The target is the Tol-pal system protein YbgF from Mesorhizobium.

Target sequence: MVAALPATDDPEELYRNSYQFILSGDYGTAEQGFRDHIARFPKDAKTADAHYWLGESLLGQQKYRDAAETFLAASKDYPKAKKAPDMLLKLGVSLVGLNQRDVACATFGEIGKRYPNVSGTLKERVKQERALAAC

Starting binder sequence: NELLERVERELERLIRRALRLIKRRKRRLRRRGGRGDREEIERLNRKQDAVIAAKVAAVAIKNYIFDDPSERFRKKLKDYAKLWRFVEEIIREL

All structures and outcomes here are computed rather than measured, with each sequence change judged by how a model rates the predicted interface.

Here N63→H, in the binder's second helix, sharply lowers predicted binding. In the starting design N63 only grazes the target's R114, yet with histidine the model cannot place the binder reliably. A larger ring may be awkward at this spot, but so faint a contact does not explain the size of the drop.

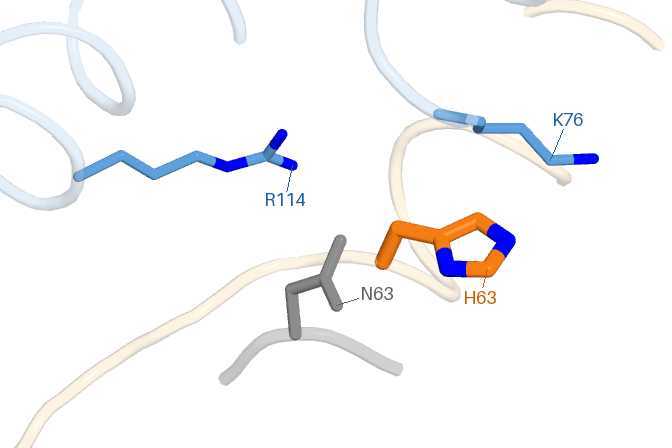
N63→H is shown near the target's K76 and R114, with the old side chain in gray, the new one in orange and target residues in blue. The close-ups each come from a single predicted structure, whose polar contacts are dashed; the text follows the consensus of the predictions, so the two can differ.

Once A53→K and V59→A are made together in the second helix, the predicted interaction is severely undermined. The binder's A53 sits against the target's Q100 and V103, and its V59 against L72 and K76. The variant has no dependable docked position. Lysine may crowd the first site and alanine may underfill the second, but their effects cannot be separated.

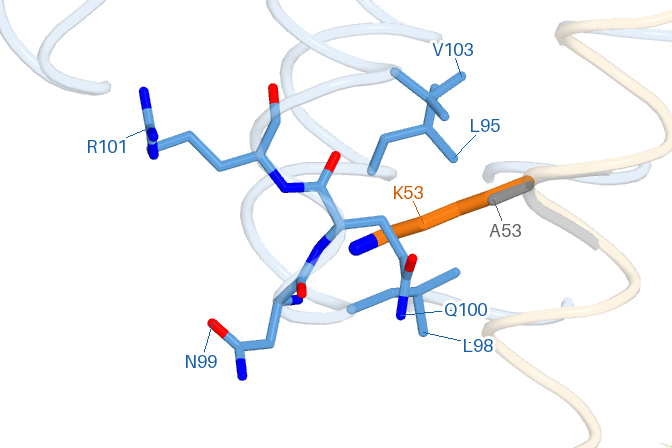
A53→K is overlaid on the earlier pose, among the target's L95, L98, Q100 and V103.

On its own, V59→E makes the binder a much poorer predicted partner for the target. The original valine rests on the target's L72 and K76. Glutamate could in principle pair with that lysine, but no convincing complex emerges. The likely lesson is that this position needs nonpolar contact, which the long stem of a lysine can provide, more than it needs an opposite charge.

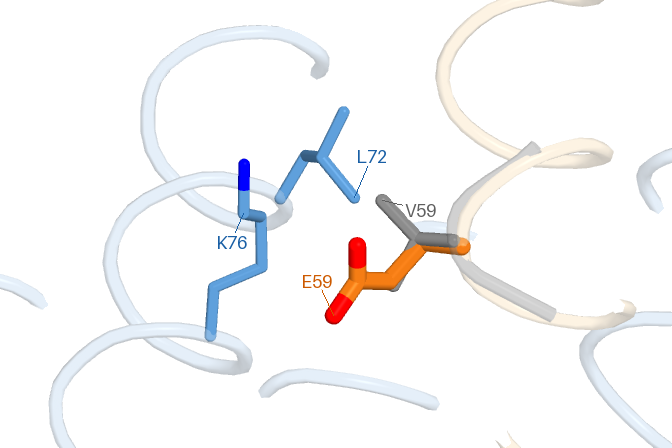
V59→E is overlaid on the earlier pose, beside the target's L72 and K76.

The I52→W replacement heavily compromises predicted affinity. I52, in the binder's second helix, lies against R65 and E69 on a target helix, where it can cover the carbon-rich parts of those charged side chains. With tryptophan the binding mode becomes uncertain. Both residues are hydrophobic, so the broad, rigid ring is probably the wrong size or shape for the space.

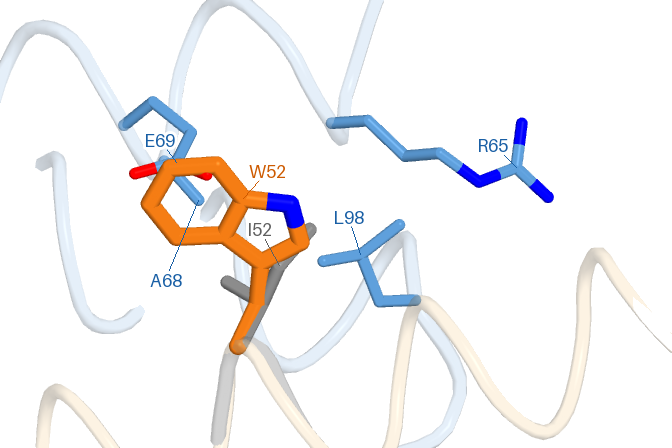
I52→W is overlaid on the earlier pose, near the target's R65, A68, E69 and L98.

V56→R is predicted to bind far more loosely than the running best, which is still the starting design. The binder's V56 nestles among the target's L72, L91, L95 and V103, a wholly hydrophobic patch, and the arginine variant finds no trustworthy fit. A long, charged side chain would be expected both to overfill this site and to pay heavily for leaving water.

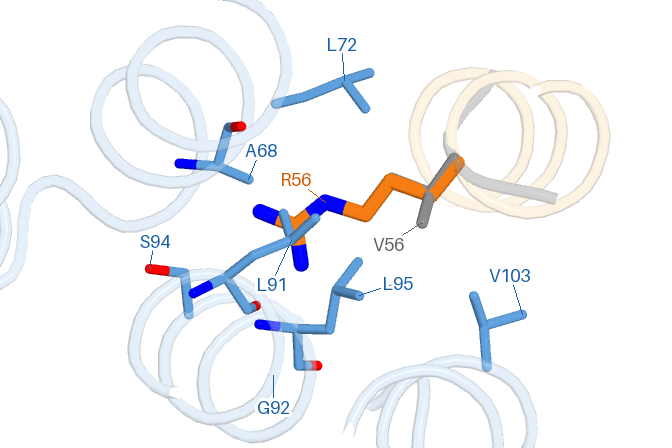
V56→R is overlaid on the earlier pose, among the target's L72, L91, L95 and V103.

Here I52→T and V59→Q together cut predicted binding steeply. The binder's I52 covers the target's R65 and E69, and its V59 meets L72 and K76. With both made polar, the model no longer settles on a complex. Lost hydrophobic contact is a plausible cause and agrees with the glutamate result at position 59, though neither replacement can be blamed individually.

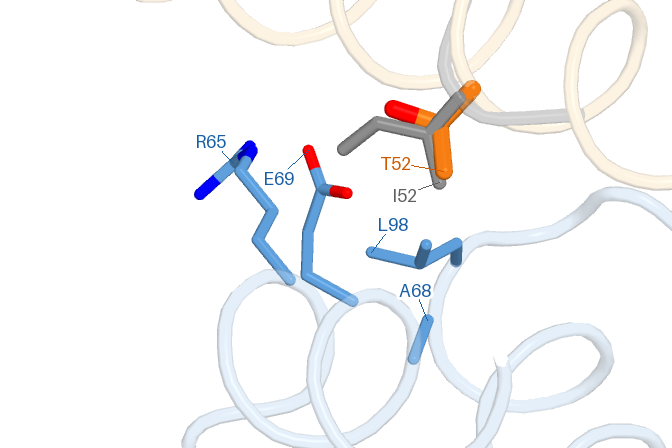
I52→T is overlaid on the earlier pose, near the target's R65, A68, E69 and L98.

Once A53→Y is made, the modelled interaction is greatly weakened. The binder's alanine fits against Q100, in a target loop, and V103, in the helix that follows, while the tyrosine variant cannot be docked with confidence. This replacement comes alone, so it gives direct evidence about position 53: the two proteins probably approach too closely here to admit an aromatic ring.

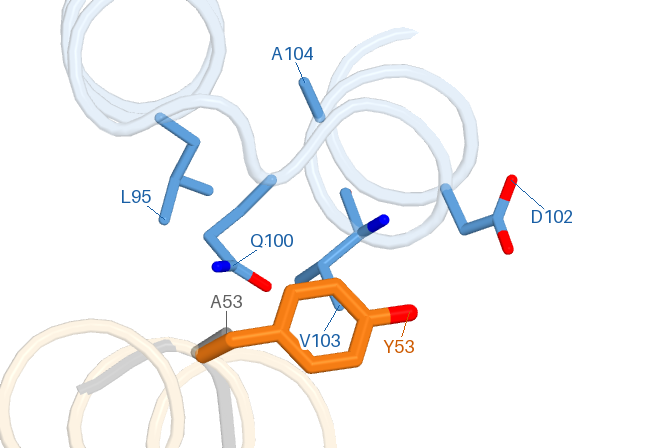
A53→Y is overlaid on the earlier pose, near the target's L95, Q100 and V103.

The pair D49→E and A53→F leaves the binder much less able to bind in the prediction. D49, in the binder's second helix, forms a salt bridge with the target's R65 and also touches L98, while A53 faces Q100 and V103. No reliable pose remains. Phenylalanine may crowd the site as tyrosine seems to, so the variant says little about whether the longer acid is tolerable at position 49.

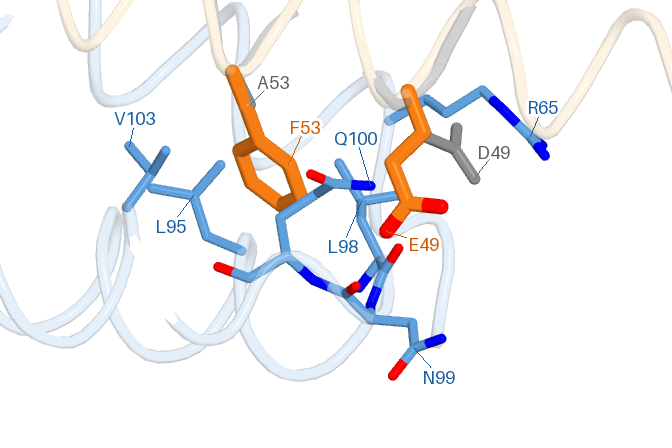
D49→E and A53→F are overlaid on the earlier pose, near the target's R65, L98, Q100 and V103.

The A57→Q replacement greatly boosts predicted affinity. Alanine at this position in the binder's second helix scarcely reaches the target's V103, whereas glutamine lies firmly against it. Its methylene groups can cover the valine while its flexible polar end may stay in water, which would explain at least part of the gain. The Q57 variant becomes the running best.

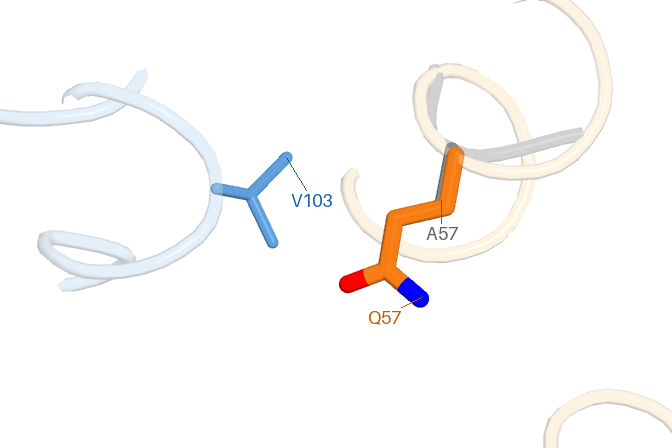
A57→Q is shown beside the target's V103.

D49→S is expected to bind far more loosely than this new running best. The binder's aspartate pairs with the target's R65 and leans on L98, and with serine the model loses its hold on the complex. Serine is shorter and uncharged, so it cannot form the salt bridge. That suggests the charge pair helps anchor this end of the helix, though reduced contact with L98 may also matter.

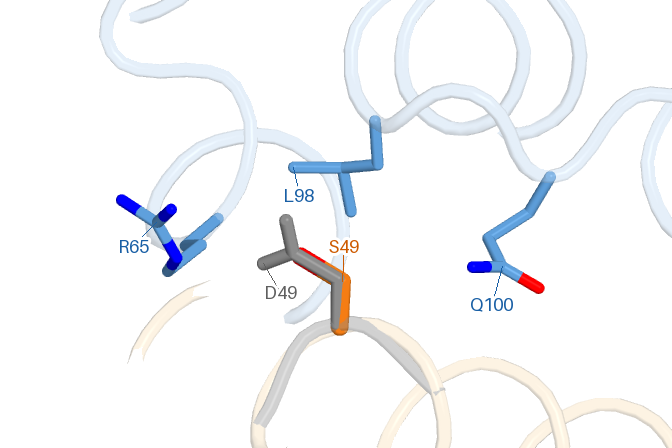
D49→S is overlaid on the earlier pose, near the target's R65, L98 and Q100.

Here Q57→H markedly lowers predicted binding. Histidine only brushes the target's V103, much as the original alanine does, and the salt bridge between the binder's K55 and the target's E69 also disappears. Of the residues tried at position 57, only glutamine makes solid contact with V103, probably because it combines reach with flexibility. Whether the lost bridge contributes is unclear from this variant, and Q57 stays.

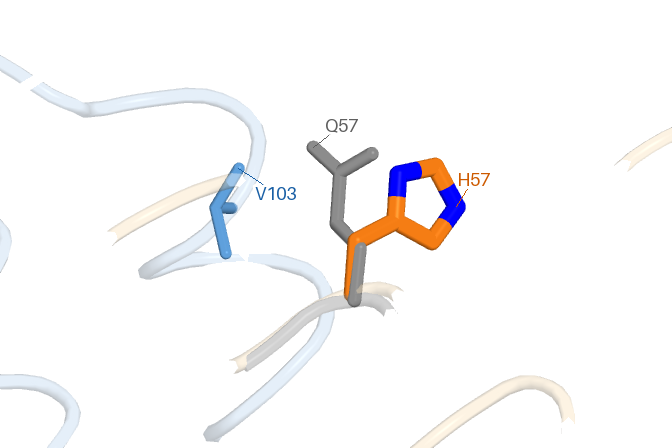
Q57→H is shown beside the target's V103.

Once K55→A is made in the second helix, the predicted interaction is strengthened. The binder's lysine pairs with the target's E69 and rests on L72, while alanine gives up the pairing and hardly meets L72. Elsewhere, the binder's V59 loses its contact with L72, and its Q48 gains a hydrogen bond to E69. Removing the lysine may let E69 find a better arrangement, although the contacts explain the gain only in part. The K55 bridge appears dispensable, and A55 joins Q57 in the running best.

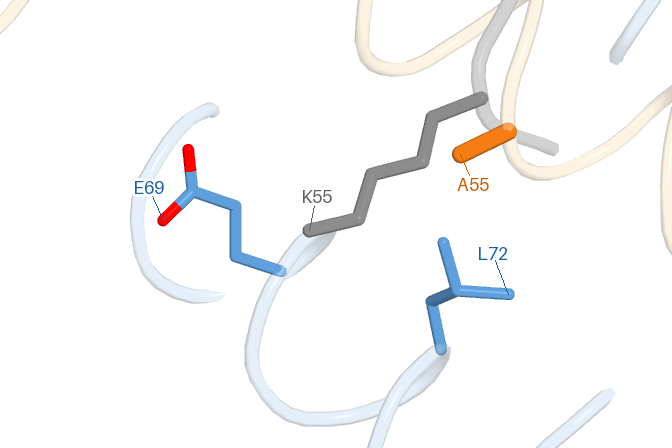
K55→A is shown near the target's E69 and L72.

Together, D49→A and A50→E make the binder's predicted binding far worse. The binder adopts a different pose, in which residue 49 leaves the target's R65 and L98 and lies against K76. The binder's A50 only skims the target's Q100, and E50 keeps no consistent contact at all. The shift fits the idea that D49 holds the helix in place, as the serine result suggests, but the new glutamate may share responsibility.

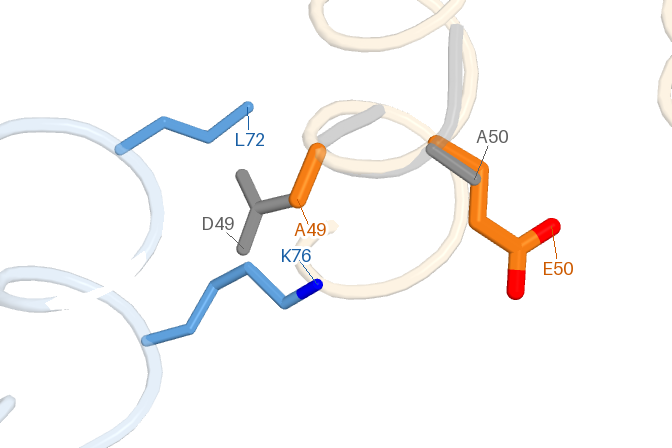
D49→A and A50→E are shown with the target's L72 and K76, with the old binder overlaid on the new pose.

The A50→R and A60→I replacements together boost predicted affinity. Both lie in the binder's second helix. R50, like the alanine before it, makes only glancing contact with the target's Q100. At position 60, alanine touches the target's E110, and the larger isoleucine keeps that contact while reaching A106 as well. This added nonpolar coverage is the more visible explanation, but neither replacement is tested alone. Both are carried into the running best.

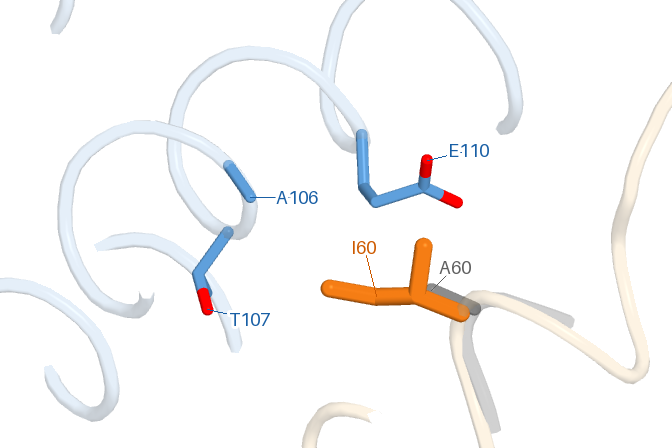
A60→I is shown near the target's A106, T107 and E110.

K23→R, in the binder's first helix, is probably indistinguishable from the running best in predicted binding. Lysine forms a salt bridge with the target's E69, and arginine forms the same one. Either long, positive side chain seems able to serve here, so the running best keeps K23.

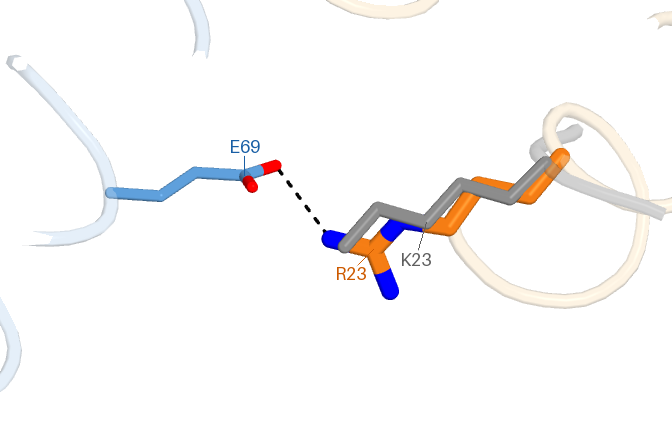
K23→R is shown beside the target's E69.

Here Q48→Y and A53→T, both in the second helix, lower predicted binding. The binder's Y48 retains glutamine's contact with the target's R65 and its hydrogen bond to E69, and also presses against E69. T53 meets the target's Q100 and V103 as alanine does. However, the binder's I52 loses contact with R65, and its K26 no longer sits near that like charge. The added bulk may disturb the fit around R65, but the cost cannot be assigned to either replacement, and neither is kept.

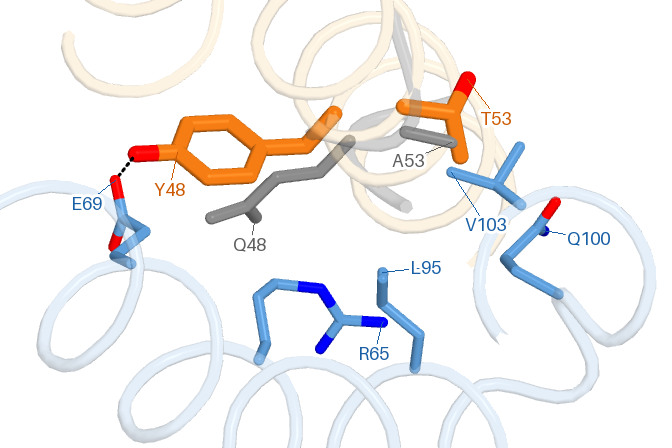
Q48→Y and A53→T are shown near the target's R65, E69, Q100 and V103.

The best design overall carries A50→R, K55→A, A57→Q and A60→I. It has a confidently modelled interface and is predicted to bind far better than the starting design.

Final binder sequence: NELLERVERELERLIRRALRLIKRRKRRLRRRGGRGDREEIERLNRKQDRVIAAAVQAVIIKNYIFDDPSERFRKKLKDYAKLWRFVEEIIREL

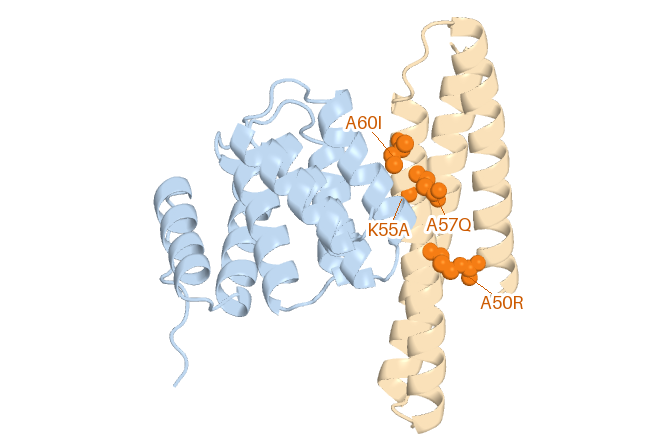
The final complex is shown with the target in pale blue, the binder in pale orange and the side chains that differ from the start as orange spheres.

Against this target, the predictions favor a helix with compact nonpolar side chains along its contact face. In the binder's second helix, that means V56 in the patch formed by the target's L72, L91, L95 and V103, I52 against R65 and E69, V59 against K76, and a small A53 beneath Q100 and V103. There appears to be room for longer side chains further along, with a flexible glutamine at binder position 57 covering V103 and an isoleucine at 60 reaching A106 and E110, although the latter is supported only in combination with R50.

Among polar contacts, the predictions most clearly favor keeping the binder's D49 paired with the target's R65, which the binder's N45 and Q48 also touch. The target's E69 is served by a hydrogen bond from Q48 and by lysine or arginine at binder position 23, while alanine is preferred to lysine at 55. The first helix also pairs E12 with the target's K76, a contact no variant tests.

The predictions disfavor aromatic rings at binder positions 52 and 53, arginine at 56, glutamate at 59, histidine at 57 or 63, and removal of the acid at 49.